Side chains at the interface of a minibinder and a bacterial 2OG-Fe(II) oxygenase

The starting design is a 79-residue minibinder modeled against a bacterial 2OG-Fe(II) oxygenase. Every structure and binding outcome here comes from computational prediction, not from measurement.

Target sequence: MDWLESDAPWQLRIADFYEQHEFSFADVLVPRAVGQVFSVEALRNLRSHIETKFEADLDERIDITAHKLTAGQRIRIHNDFIPGEESHRLLIQLNRGWSDDNGGALVFFNSDDPRDVHRMLRPVHNTGVLFEISPSSLHAVTPISAGERFTLVLSFFLRPSCGTLPSRSTAA

Starting binder: KIKYPKPKDDDKGPKIAGLNPDGRVVYDEETGDWVISDEEDEDDLEFDSEEEYEEYQRKLMGKDLFDYLKEKISKLANA

In silico complex, binder last:
């Protein structure tokens, strides 16, 4: 936690639907205490739990990215879907003392209509959310009013031979 | 009593499993953004405590996944 607040190598990114600071764990030196939470064994176990929950067959690849939003930043409606890429995402929220006054609510939608809200999730400290990435996984982050909103993003990918028809599983 | 919005039917929307407290937003057409709302609905879920709400979320996500994530997130937050 202290690493994200003071020593992490944040890089500003500006795109069509968002502005945020970010970095990939693959590009930086991760503190030992943080790296131990994400050991090879821990990530394998996490992937297995996600496979069970979503009935998915996931590749061994797990990407970890850190995101930071600050006052005035937001993320407009998008789904993050690219065929053959990320299929499932875990968001971990690390936001000490976060309240509704800080903004930064995570909003999921049923359609492209911004009034058609499915769920709003508060990014309070020690929380996380898993969701499937698809053309219908529309979501946004409301504007930050104050504070630094930290999120760790774990990205999961379907195993390349995933999508096998049920007939293959019965051909044994 | 503690109240939270009732999650919509996942069969019709995004497939989500989370530990985050649910809330409510209203779209502000003038700003093009959402504002957090404290309005209540008669369909809201009611709990005697935050512990009861957490147990509801635990059952909704699945006990094994919930417990695993809770442990890992707590370790990360304290790292």

The binder spreads over several surfaces. Its second strand and the flanking loops run along the target's strands, with backbone hydrogen bonds from binder Lys15, Ala17 and Leu19 to target Glu132, Leu130 and Gly128. Further along, binder Trp34 rests against target Ile77, Phe109 and Pro114, while binder Asp22, Glu29 and Asp33 form salt bridges with target Arg119, Arg115 and Arg74. The binder's second helix lays Leu65, Tyr68, Leu69, Ile73 and Leu76 across a largely nonpolar surface of helices and strands.

Each step makes one edit to the binder and compares the result with the parent, meaning the best design up to that point.

Step 1. Ile73Val shortens a side chain in the second helix that lies against target Ile92, Asn126 and Thr127. Scored against the target, the variant shows a predicted loss in affinity, and the parent stays. Valine has the same neighbors but one carbon fewer, so it probably fills the space less completely.

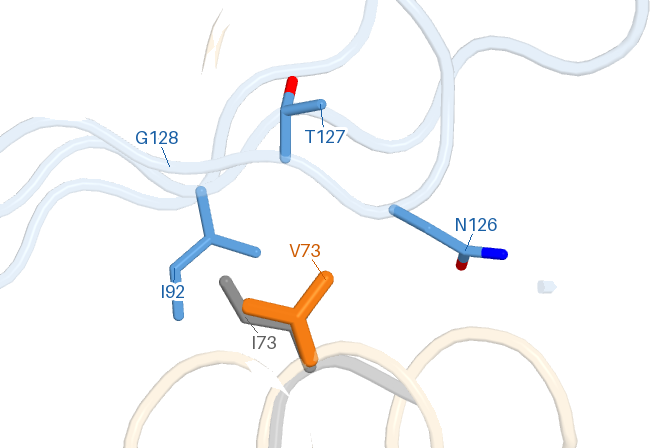
Ile73Val with target Ile92, Asn126 and Thr127; in the close-ups the old side chain is gray, the new one orange and the target's residues blue. These views use one predicted model apiece and draw its polar contacts as dashes; the text follows the consensus of the predictions, so the two can differ.

Step 2. Leu69Tyr edits the same helix one turn earlier, where leucine touches target Leu90 and Leu130. The variant is likely to bind far less avidly than the parent and is dropped. The model cannot place it with confidence, so there are no reliable new contacts to read. One possibility is that a large ring with a polar hydroxyl does not fit among the leucines.

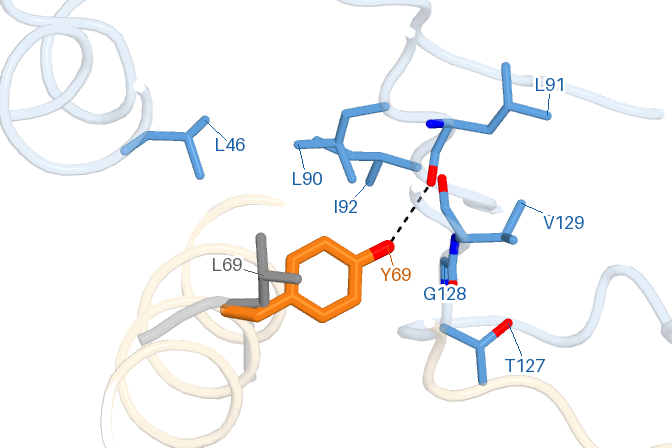
Leu69Tyr with target Leu46, Leu90 and Ile92.

Step 3. Ile16Lys puts a charge on the second strand, where isoleucine leans on target Phe108. With this edit, the binder is predicted to hold the target less tightly, so the parent is kept. Lysine still meets Phe108, reaches Phe131 and Arg119, and hydrogen-bonds to His118. Its positive charge, however, sits close to that of Arg119. Repulsion, along with the loss of a branched hydrophobic group beside aromatic rings, may outweigh the added contacts.

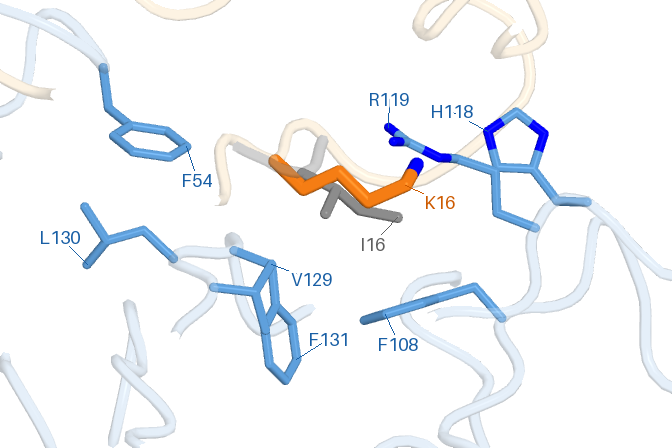
Ile16Lys with target Phe108, His118, Arg119 and Phe131.

Step 4. Leu76 of the second helix nestles among target Val37, Phe38, Ile92, Leu94 and Leu152. Consider Leu76Phe, which in the prediction worsens binding greatly and is not kept. The ring retains only Val37 and Phe38, and binder Lys72 loses its hold on Val37. In this parent, phenylalanine seems not to settle into the pocket that leucine occupies.

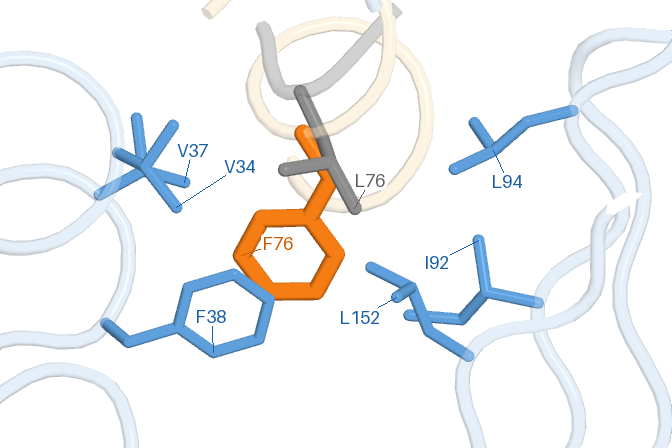
Leu76Phe with target Val37, Phe38, Ile92, Leu94 and Leu152.

Step 5. Gly18Ser adds a side chain to the second strand, where glycine only grazes target Gly128 and Val129. The predicted verdict on binding is favorable, and this variant becomes the parent. Serine fits against target Leu121 and Val129, and nearby binder Asn20 gains contact with Arg122 and Val129. A small side chain plausibly fills a gap here, and replacing flexible glycine may also steady the strand.

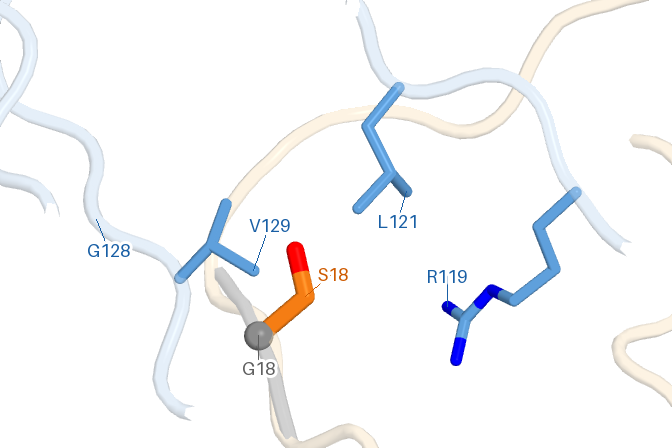
Gly18Ser with target Leu121, Gly128 and Val129.

Step 6. Lys15Asp reverses the charge of a loop residue that touches target Phe54 and engages Glu132 through both a backbone hydrogen bond and a salt bridge. The binder bearing it underperforms the parent in predicted binding and is set aside. Aspartate makes only glancing contact, and both bonds to Glu132 disappear. A short acidic side chain is probably a poor neighbor for glutamate, and new contacts from binder Asp11 and Gly13 to target Asn110 do not appear to compensate.

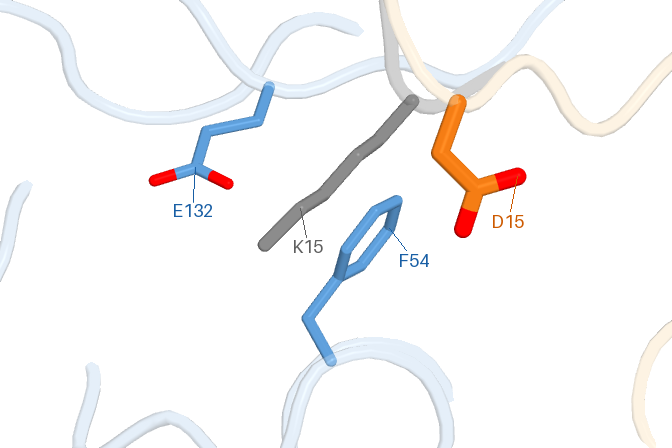
Lys15Asp with target Phe54 and Glu132.

Step 7. Ala79Leu enlarges the binder's C-terminal residue, which touches target Ala33 and Val34 and makes a backbone hydrogen bond with Met1. Scored against the target, it gives a computed gain in affinity, so the parent now carries Gly18Ser/Ala79Leu. Leucine keeps Ala33 and Val34, while the backbone bond moves to target Asp2. The larger side chain may cover this nonpolar spot better. Contacts also shift elsewhere, with binder Lys8 gaining backbone bonds to target His118, so the cause may not be purely local.

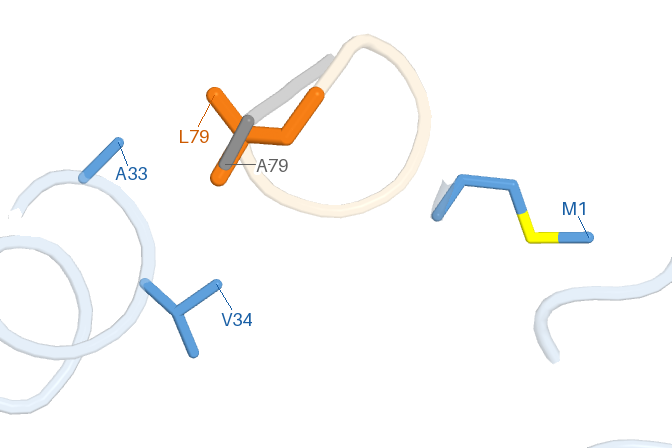
Ala79Leu with target Met1, Ala33 and Val34.

Step 8. Leu65Tyr alters a residue early in the second helix that rests on target His49 and Lys53. The variant is expected to bind much less avidly than the parent, which stays. Tyrosine keeps His49 and reaches Leu130 but leaves Lys53. Further along the helix, binder Lys70 and Ser74 form hydrogen bonds to target Asn126, while distant Lys8 loses its bonds to His118. The bulky ring may be nudging the binder out of its earlier seating.

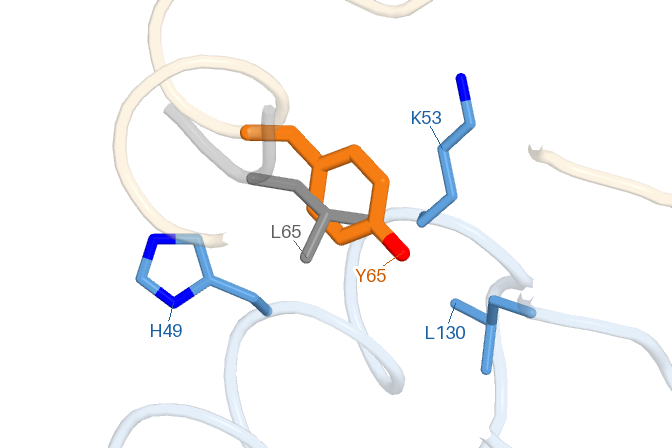
Leu65Tyr with target His49, Lys53 and Leu130.

Step 9. Asp64Gln removes a negative charge from the adjacent helix position, which only brushes target His49. With this edit, the binder appears in the model to bind about as tightly as before, and the parent is retained. Glutamine is just as peripheral to His49, which suggests that the target asks little of this side chain.

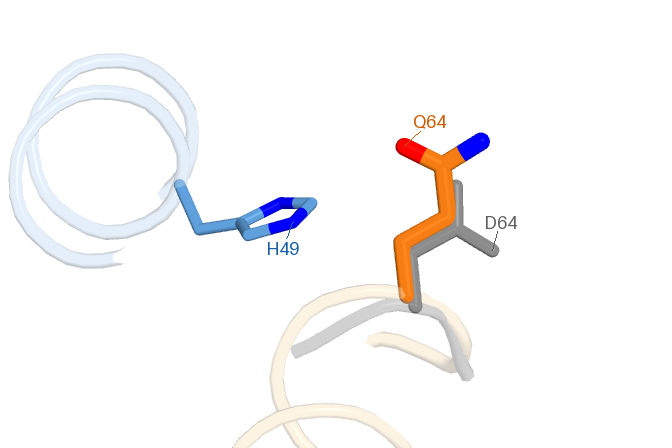
Asp64Gln with target His49.

Step 10. Val25, on the third strand, sits against target Val107, Val117 and Met120. Consider Val25Phe, which is predicted to worsen binding and is discarded. The ring keeps Met120 and picks up Ala105 but gives up both valines. It is probably too large for the recess and points elsewhere, trading a close fit for a looser one.

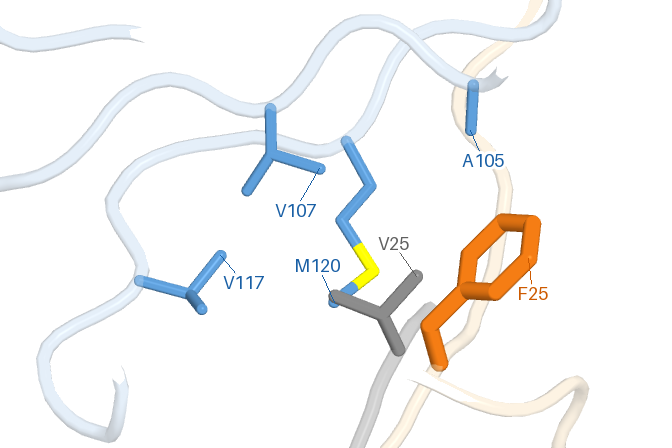
Val25Phe with target Ala105, Val107, Val117 and Met120.

Step 11. Leu65Phe returns to the leucine against target His49 and Lys53, this time with a ring that has no hydroxyl. The computed verdict is unfavorable, though less so than for tyrosine, and the parent stands. Phenylalanine keeps both neighbors and adds Leu46 and Leu130, yet the same distant rearrangements appear as in step 8. Ring bulk is therefore the likely shared problem, with the hydroxyl perhaps adding to it. Touching more residues need not mean fitting better.

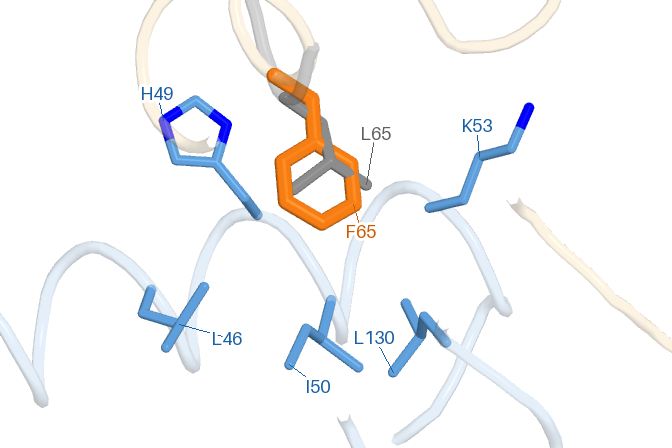
Leu65Phe with target Leu46, His49, Lys53 and Leu130.

Step 12. Gly23Asp gives a side chain to a loop residue whose backbone hydrogen-bonds to that of target Met120. The binder bearing it falls far below the parent in predicted binding and is not carried forward. Aspartate preserves the backbone bond, touches Met120 and forms a salt bridge with Arg122, so the local contacts do not explain the loss. The loop may need a backbone shape that glycine adopts most easily. Binder Pro7 and Lys8 also lose their contacts with target Arg119 and His118.

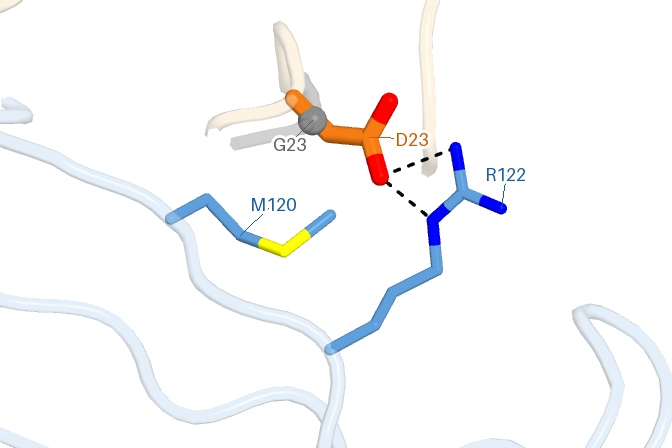
Gly23Asp with target Met120 and Arg122.

Step 13. Leu76Phe is now made in the Gly18Ser/Ala79Leu parent, where leucine contacts target Val37, Phe38, Ile92 and Leu94. Scored against the target, it shows essentially no change in predicted affinity, and leucine is kept. This time the ring meets Leu4, Val34, Phe38, Leu94 and Leu152, and its backbone bonds to Met1. These contacts may offset the loss of Val37 and Ile92. The contrast with step 4 suggests that the fit depends on the rest of the binder, though the effects of Ser18 and Leu79 cannot be separated.

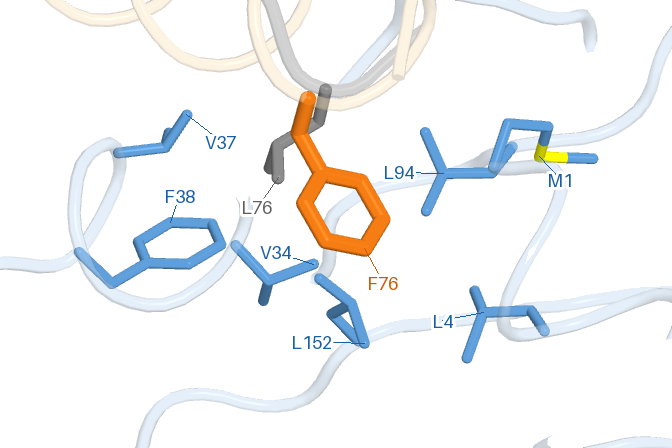
Leu76Phe in the Gly18Ser/Ala79Leu parent, with target Leu4, Val34, Phe38, Leu94 and Leu152.

Step 14. Ile73Lys places a long, charged side chain where isoleucine meets target Ile92, Asn126 and Thr127. The variant is likely to bind far less avidly than the parent and is dropped. Lysine stays near Asn126 and Thr127 and hydrogen-bonds to the Asn126 backbone, but it abandons Ile92. Together with the milder loss for valine, this suggests that the site rewards full hydrophobic filling more than an extra polar bond.

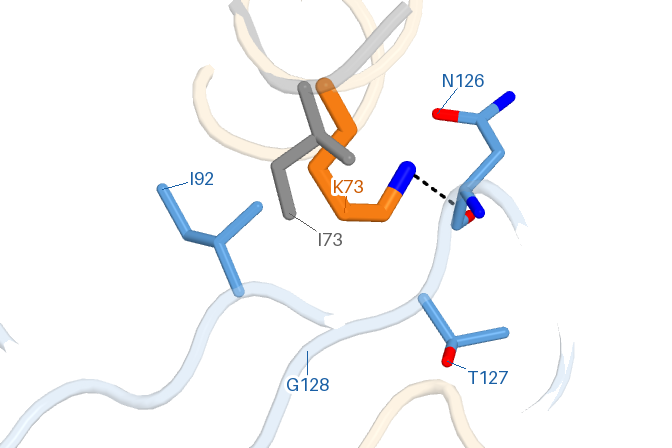
Ile73Lys with target Ile92, Asn126 and Thr127.

Step 15. Gly23Glu tries a longer acid at the glycine whose backbone pairs with target Met120. With this edit, the binder is modeled to bind much less tightly, and the parent remains. Like aspartate, glutamate keeps the backbone bond and forms a salt bridge with Arg122, while binder Pro7 and Lys8 lose the same contacts. The similar result at both lengths points to a need for glycine, although no uncharged replacement is tested.

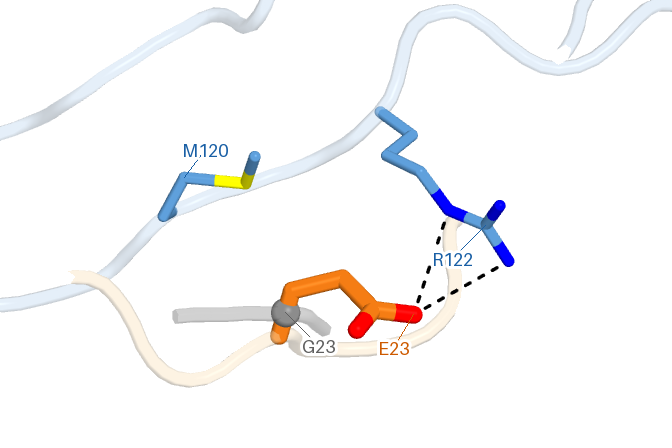
Gly23Glu with target Met120 and Arg122.

The best design overall is Gly18Ser/Ala79Leu. It is predicted to bind far better than the starting design, and its interface is modeled with confidence.

Best binder: KIKYPKPKDDDKGPKIASLNPDGRVVYDEETGDWVISDEEDEDDLEFDSEEEYEEYQRKLMGKDLFDYLKEKISKLANL

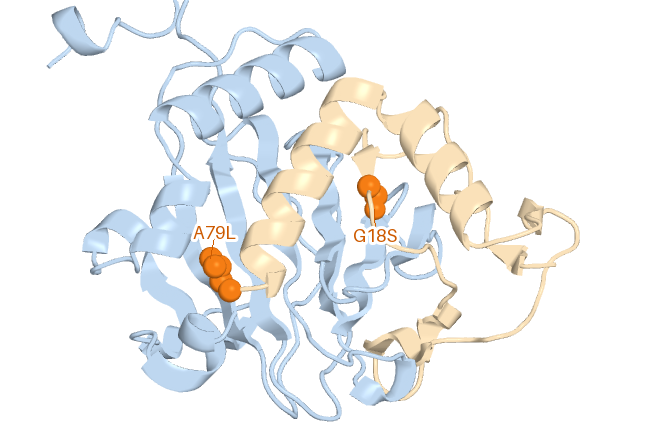
The whole final complex, with the target in pale blue, the binder in pale orange and the side chains that differ from the start as orange spheres.

What does this target want from a binder? Along the strands and loops, the predictions favor continued backbone pairing, with binder Lys15 facing target Glu132, hydrophobic Ile16 on Phe108, small Ser18 beside Leu121, glycine at position 23 and compact Val25 between Val107 and Val117. Binder Trp34 and the acidic residues that meet the target's arginines persist in the modeled interface, but no edit tests their importance.

On the second helix, the predictions favor aliphatic side chains of matching size: leucine at binder positions 65, 69 and 76 and isoleucine at 73, with Leu79 just beyond, against target Ala33 and Val34. Position 64 accepts either aspartate or glutamine. The models argue against aromatic rings at 25 and 65, tyrosine at 69, lysine at 16, valine or lysine at 73, and acids at 15 or 23. Phenylalanine at 76 is at best neutral. Overall, they favor modest additions where there is room, and a new hydrogen bond or salt bridge is no guarantee of better predicted binding.